The target was ferrous iron transport protein A from Saprospirales.

Target sequence: MRLNNYSMHLLQLKKNESARIVDYLDKELASRLLTLGLLPETKLTYIRKAPFGGAHYIKFNGHAIALRENEALSIIIEKI

Starting nanobody, numbered sequentially along the chain: QVQLQESGGGLVQAGGSLRLSCAASGRISSFNFMGWYRQAPGKERELVATITRDGDAVYADSVRGRFTIARDNAKNTVYLQMNSLNPEDTAVYYCNAYRARTRRYPSQSYWGQGTQVTVSS

Structure prediction before any mutation:
């Protein structure tokens, strides 16, 4: 079974692509996201990179959320 | 149990280059992600670069265009080529490898012990 070969970084998603969270490469860097409810199996949509700084915007549960660069880099996903 | 050993750190003047190596005790083709993190004193650990099994790389904005991650499956080694170094790159650099869950094993994450990089002006 090769399902894990479809795992990718969040930042490989293109604008408006949706994905399911699989895991975090570094759970300490992701602690805020876990508190917000961005858990494994959560569905998200990639919106855009901020025009300034390193923030990345995603949508989940109807809300736009800004991810810090370290947080975004730690997210492992599978495309939907 | 997989072991990761970093090498190639050291002291270098600003503008210089270093190449870090991360040798794995197992075949690196079995890891879904390999990467480099760094941590400077008093700062949060940050992800610098990662590379997938298929060779797709992502980089932190602070190193994009200056650092290149590469893998050599024949040598079971992942490299970080660091060019145009500046004092803000001073940190301990850690290698990381991630293997996704299978039916028999949970997901696994492995860390090296770190190698110091010091960039002087």
């Amino acid at each position: 079974m090769r399902l894990n070969n479809y795992s990718m970084h969040l930042l490989q998603l293109k604008k408006n692509e949706s994905a399911r969270i699989v895991d975090y490469l570094d759970k300490e860097l992701a602690s805020r996201l876990l508190t917000l409810g961005l858990l494994p199996e959560t569905k998200l949509t990639y919106i855009r990179k901020a025009p300034f700084g390193g923030a990345h915007y995603i949508k989940f549960n109807g809300h736009a959320i800004a991810l810090r660069e370290n947080e975004a880099l730690s997210i492992i996903i599978e495309k939907i | 149990q997989v072991q990761l050993q970093e090498s190639g750190g050291g002291l270098v003047q600003a503008g210089g280059s270093l190449r870090l190596s991360c040798a794995a005790s197992g075949r690196i083709s079995s890891f879904n992600f390999m990467g480099w993190y760094r941590q400077a004193p008093g700062k949060e650990r940050e992800l610098v670069a990662t590379i997938t099994r298929d060779g797709d790389a992502v980089y932190a904005d602070s190193v994009r265009g200056r650092f290149t991650i590469a893998r050599d499956n024949a040598k079971n080694t992942v490299y970080l080529q660091m060019n145009s170094l500046n004092p803000e790159d001073t940190a301990v650099y850690y290698c990381n490898a991630y293997r996704a869950r299978t039916r028999r094993y949970p997901s696994q994450s492995y860390w090296g012990q770190g190698t110091q990089v010091t960039v002087s002006s």

Every structure and every effect on binding described here was predicted by computation, not measured.

The first mutant changed T to V at position 102, in the binder's CDR3, and predicted affinity was higher. Neither side chain held a steady contact with the target. Elsewhere, binder V58 settled against target L73, while binder R53 lost its hydrogen bond to target N5. These contacts did not readily explain the gain. The edit was carried forward.

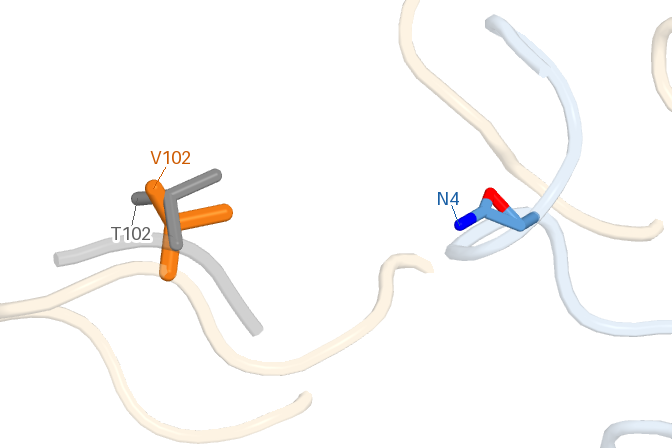
T to V at position 102 near target N4, with the old side chain in gray, the new one in orange and target residues in blue. Each close-up shows one of several predicted models, with close polar atoms joined by dashes; the description keeps to bonds found in a majority of the models.

Three CDR2 edits came together: I to N at position 51, D to Y at position 54 and Y to H at position 59. Predicted binding was much weaker. The new Y54 rested on target Y6, and H59 only grazed target L73, as the tyrosine had. N51 lost a faint contact with target H9, and neighbouring binder T50 lost its hydrogen bond to that histidine. The loop may have been unsettled, but no single edit could be blamed.

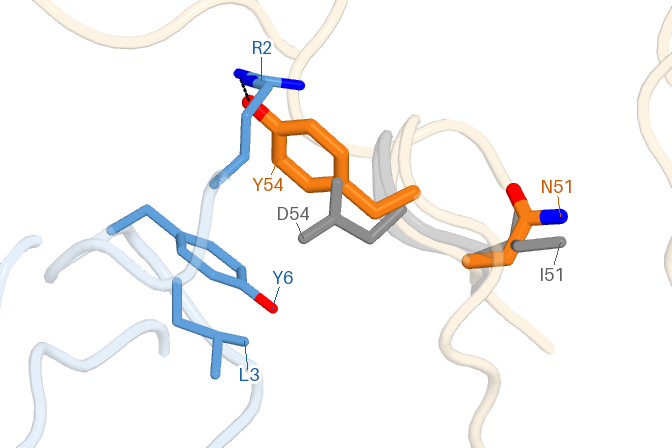
D to Y at position 54 and I to N at position 51, with target R2, L3 and Y6.

Changing D to G at position 56, also in CDR2, was expected to hurt. The aspartate had formed a hydrogen bond with target Q12, which glycine hardly reached. Removing the side chain probably cost both a contact and some loop rigidity.

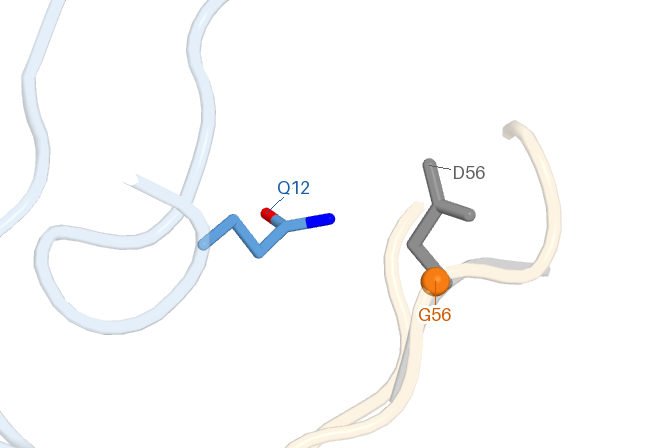
D to G at position 56, with target Q12.

Another mutant combined T to L at position 50, D to T at position 54 and Y to I at position 98. Its predicted affinity was far lower. L50 still lay against target H9 but could not hydrogen-bond to it, and T54 made no steady contact. In CDR3, Y98 had donated a hydrogen bond to target D23 and packed against D23, L25 and I76, whereas isoleucine met only M1 and L25. The binder shifted, its F33 leaving target H9 and L25 and its Y37 leaving target D26. Replacing polar groups with hydrocarbon may have loosened its placement.

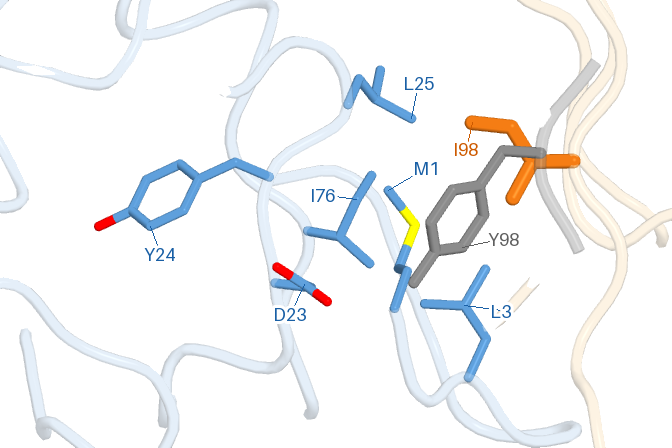
Y to I at position 98, with target residues including M1, D23, L25 and I76.

With F to Y at position 33, R to I at position 53 and Y to L at position 98, predicted binding was weaker. In CDR1, Y33 kept the phenylalanine's contacts with target H9, L25 and I76 but not those with S7 and M8. I53 gave up the arginine's contact with target Y6. L98 retained target L25 but could not bond to D23, a plausible contributor that this mutant did not isolate.

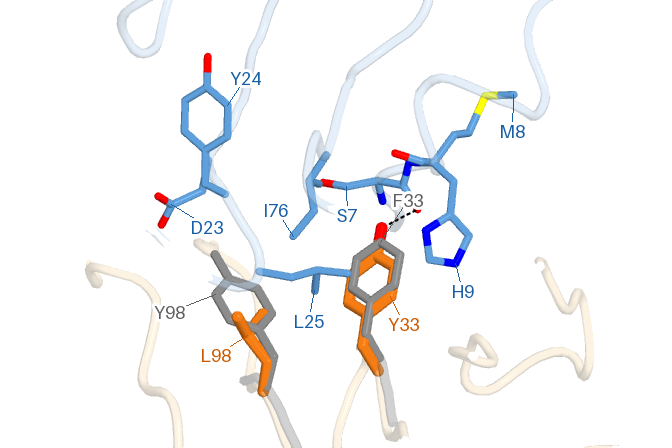
F to Y at position 33 and Y to L at position 98, with target residues including H9, D23, L25 and I76.

The edit S to A at position 107, in CDR3, lowered predicted affinity sharply. The serine had been hydrogen-bonded to target D23, and alanine merely brushed it. Since the two residues differ only by a hydroxyl, the result suggested that this carboxylate needed polar partners when covered by the binder.

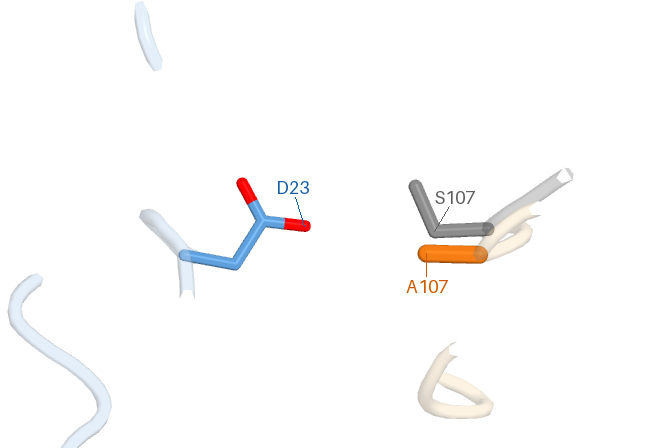
S to A at position 107, with target D23.

Further along CDR3, S to W at position 109 made predicted binding far weaker. The serine had no steady target contact, and with tryptophan the complex could not be placed with confidence. The large ring may have crowded the interface or distorted the loop, but there were no reliable contacts to show this.

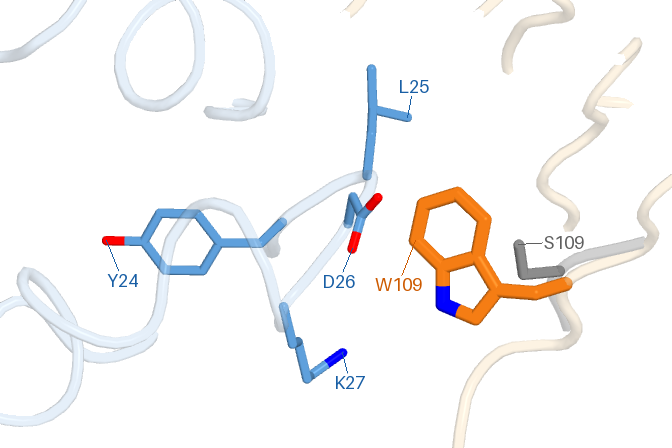
S to W at position 109, with the mutant laid onto the earlier pose beside target Y24, L25, D26 and K27.

Changing Y to H at position 98 was expected to help. Histidine kept the hydrogen bond to target D23 and the contact with L25, though it no longer packed against D23 or I76. Elsewhere, binder N32 bonded to the backbone of target N4, and binder T50 and R53 met target L25 and L3, respectively. A smaller ring that could still donate a hydrogen bond may have let the other loops sit closer. This mutant, carrying V102 and H98, became the best design so far.

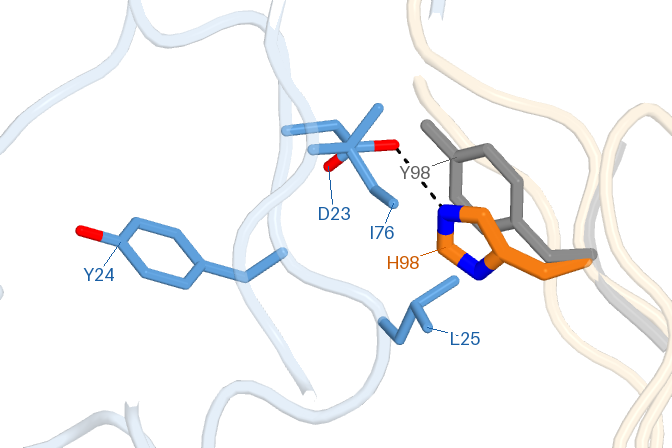
Y to H at position 98, with target D23, Y24, L25 and I76.

A mutant with S to L at position 29, F to I at position 33 and R to Y at position 53 had much lower predicted affinity. L29 made no steady contact. I33 reached only target I76, where phenylalanine had also covered S7, M8, H9 and L25. Y53 stayed on target L3 but lacked the arginine's hydrogen bond to N5. Binder R99 and V102 also came away from the target's N-terminal segment. The losses were widespread and could not be traced to one edit.

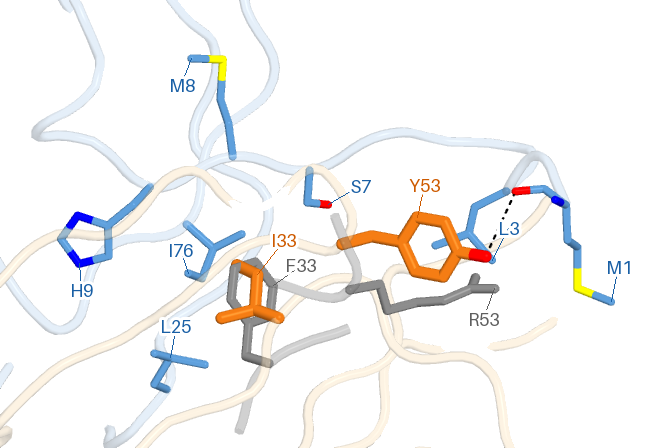
F to I at position 33 and R to Y at position 53, with target residues including L3, H9, L25 and I76.

The CDR3 edit A to V at position 100 left predicted binding about the same. Alanine had lightly touched target S7 and D23, while valine packed against D23. That gain may have been offset as binder T50 left target L25 and binder V102 left target L3. The edit was not kept at this stage.

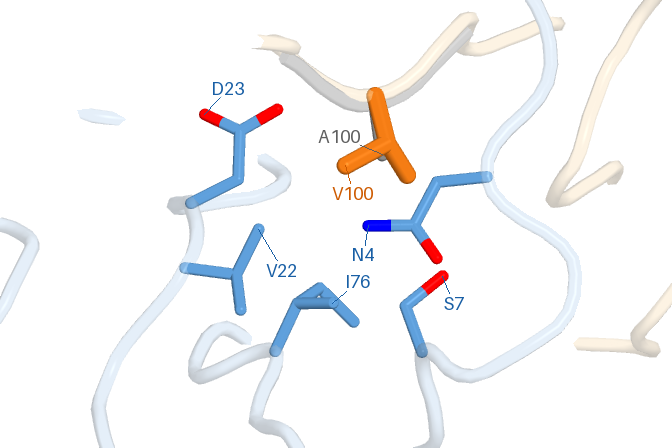
A to V at position 100, with target N4, S7, V22, D23 and I76.

With H to V at position 98, predicted affinity was far lower. Valine still met target L25, but the hydrogen bond to D23 was gone and the binder moved. Its F33 lost target S7 and L25, and its Y37 traded target D26 for L73. Made alone, this edit supported what the isoleucine and leucine mutants had suggested: hydrophobic contact at position 98 seemed insufficient without a donor for D23.

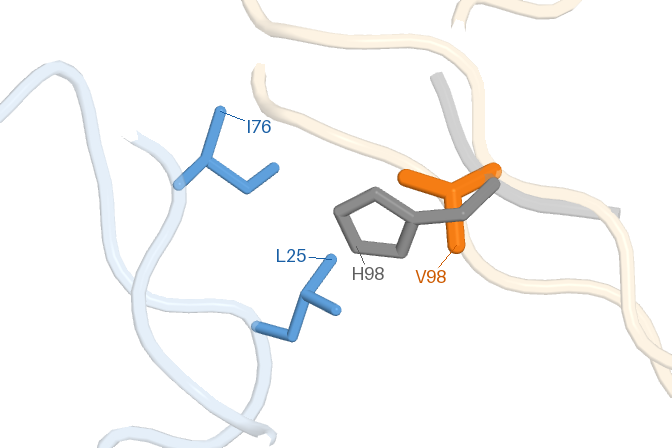
H to V at position 98, with the earlier binder laid onto the mutant's pose beside target L25 and I76.

The next mutant joined T to S at position 52, A to V at position 100 and V back to T at position 102. Predicted binding was stronger. S52, in CDR2, gave up faint contacts with target H9 and Q12, and V100 again packed against target D23. V102 had by then been lying against target R2, L3 and N4, whereas T102 only skimmed N4. The contacts offered no clear explanation, and since V100 alone had been neutral, the benefit presumably involved the other edits or their combination. All three were carried forward with H98.

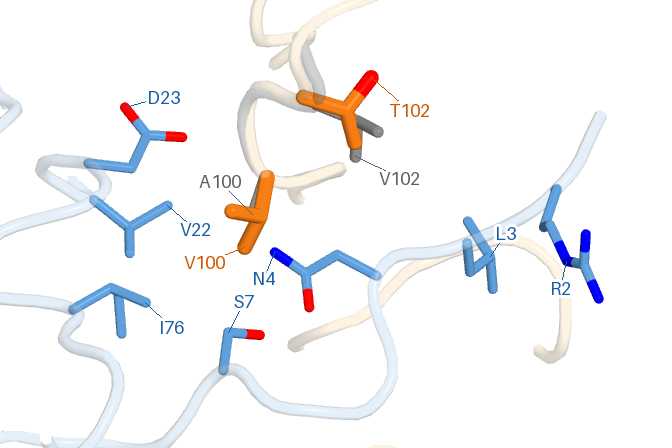
A to V at position 100 and V to T at position 102, with target residues including R2, L3, N4 and D23.

Changing D to N at position 56 left predicted affinity essentially unchanged, and aspartate stayed. Asparagine packed against target Q12 instead of hydrogen-bonding to it. Set beside the glycine result, this suggested that having a side chain here mattered more than the charge or that particular bond.

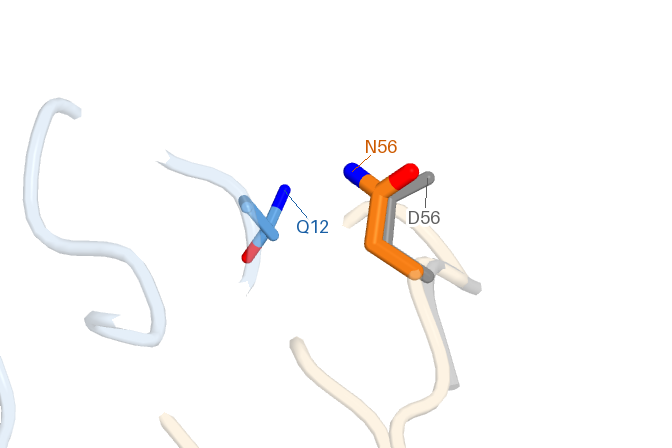
D to N at position 56, with target Q12.

The edit V to I at position 100 was expected neither to help nor to hurt. Isoleucine extended the packing from target D23 to N4, V22 and I76, and its backbone bonded to that of N4. Binder V58 meanwhile exchanged target L11 for L73. The site evidently had room for a larger side chain without rewarding it, and valine was retained.

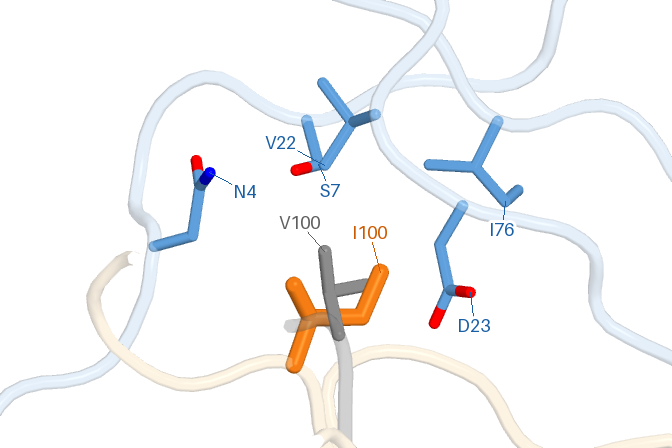
V to I at position 100, with target N4, S7, V22, D23 and I76.

Made on its own, R to Y at position 53 gave similar predicted binding and was not adopted. Tyrosine preserved the contact with target L3 and dropped the hydrogen bond to N5. Neither that bond nor the positive charge appeared essential.

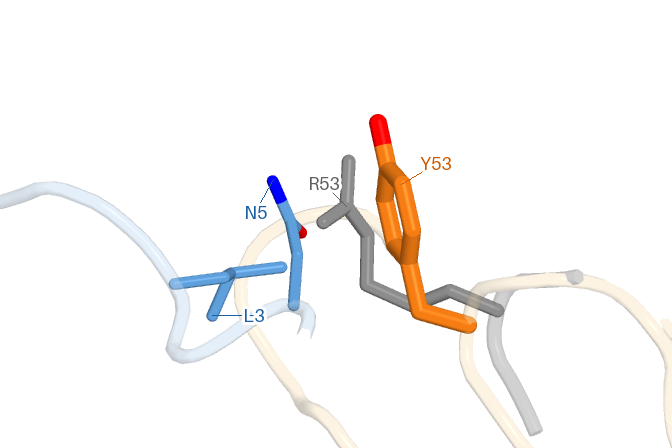
R to Y at position 53, with target L3 and N5.

Combining N to V at position 32, V to H at position 100 and S to F at position 109 made predicted binding much weaker. V32 lost the asparagine's hydrogen bond to the backbone of target N4. H100 bonded to target S7 and packed against V22 and D23, while F109 lay against target L25 and K27. Binder S107 regained its bond to target D23, but framework R45 lost its backbone bond to target N70. The poor result with an aromatic residue at position 109 echoed the tryptophan mutant, although either of the other edits could have contributed.

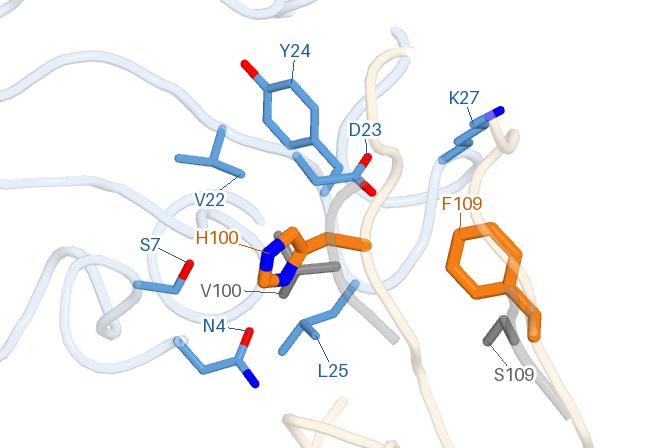
V to H at position 100 and S to F at position 109, with target residues including S7, D23, L25 and K27.

In CDR1, F to Q at position 31 made little difference to predicted affinity and was not kept. Phenylalanine had only grazed target L3, and glutamine made no steady contact, as would fit a position at the edge of the interface.

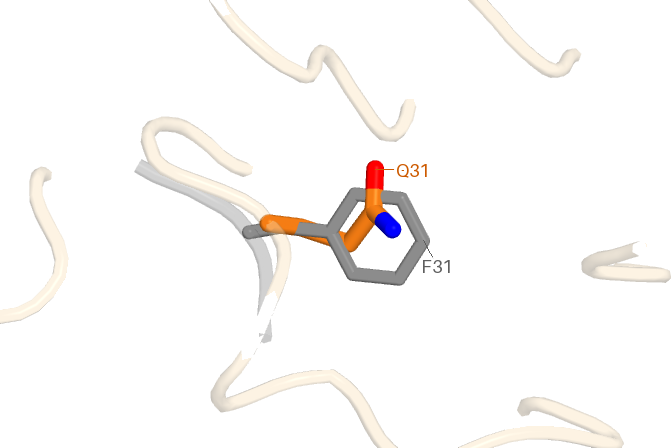
F to Q at position 31, with no target residue close enough to draw.

Nearby, S to D at position 29 also left predicted binding about level, and serine remained. Its light touch on target L3 disappeared, and the new negative charge found no partner, probably facing solvent.

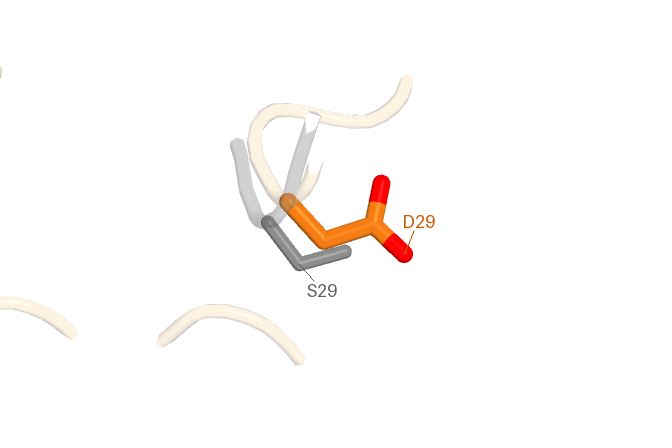
S to D at position 29, with no target residue close enough to draw.

With F to V at position 33, predicted affinity was about the same. Valine kept target L25 but let go of M8 and I76, and binder N32 lost its bond to target N4. Despite its broad contacts, the ring seemed dispensable in this background, which cautioned against blaming position 33 for the earlier combined losses. The edit was not carried forward.

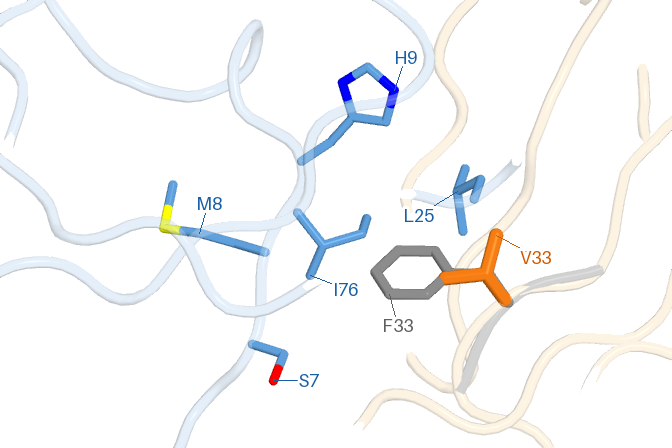
F to V at position 33, with target S7, M8, H9, L25 and I76.

The best design overall differed from the start by T to S at position 52, Y to H at position 98 and A to V at position 100, with position 102 restored to threonine. Its interface was modelled with confidence, and its predicted binding was far stronger than that of the starting design.

Final sequence: QVQLQESGGGLVQAGGSLRLSCAASGRISSFNFMGWYRQAPGKERELVATISRDGDAVYADSVRGRFTIARDNAKNTVYLQMNSLNPEDTAVYYCNAHRVRTRRYPSQSYWGQGTQVTVSS

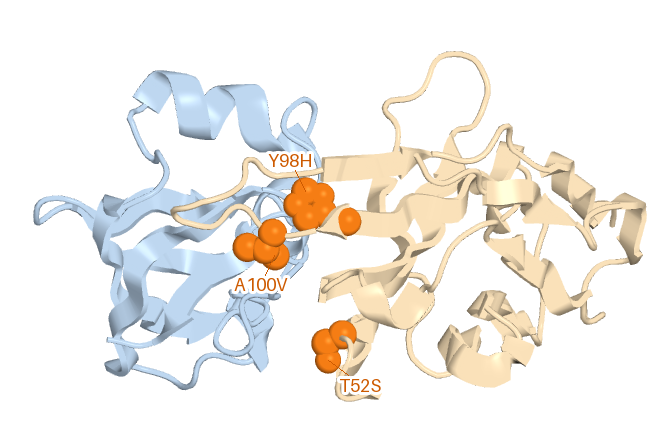
The whole final complex, with the target in pale blue, the binder in pale orange and side chains that differ from the start as orange spheres.

The predictions favored, above all, polar partners for target D23 next to packing against target L25. Binder position 98 supplied both, with histidine preferred to tyrosine. Serine was favored over alanine at position 107, although its bond to D23 was not steady in the final design. Binder V100 and R101 also lay against D23, and R101 formed a salt bridge with target E41.

The framework carried another part of the modelled interface. Binder R45 paired with target D26 and E28, binder E44 with target R68, and binder D61 with target K49, while binder Y37 and L47 packed against target L29 and L73, respectively. These positions were never edited, so their importance was inferred only from contacts.

Elsewhere the predictions were more permissive, accepting aspartate or asparagine at position 56, phenylalanine or valine at 33, arginine or tyrosine at 53, small to medium aliphatic residues at 100, and polar replacements at 29 and 31. They disfavored aliphatic side chains at 98, loss of the hydroxyl at 107, glycine at 56, and tryptophan, and perhaps other large rings, at 109.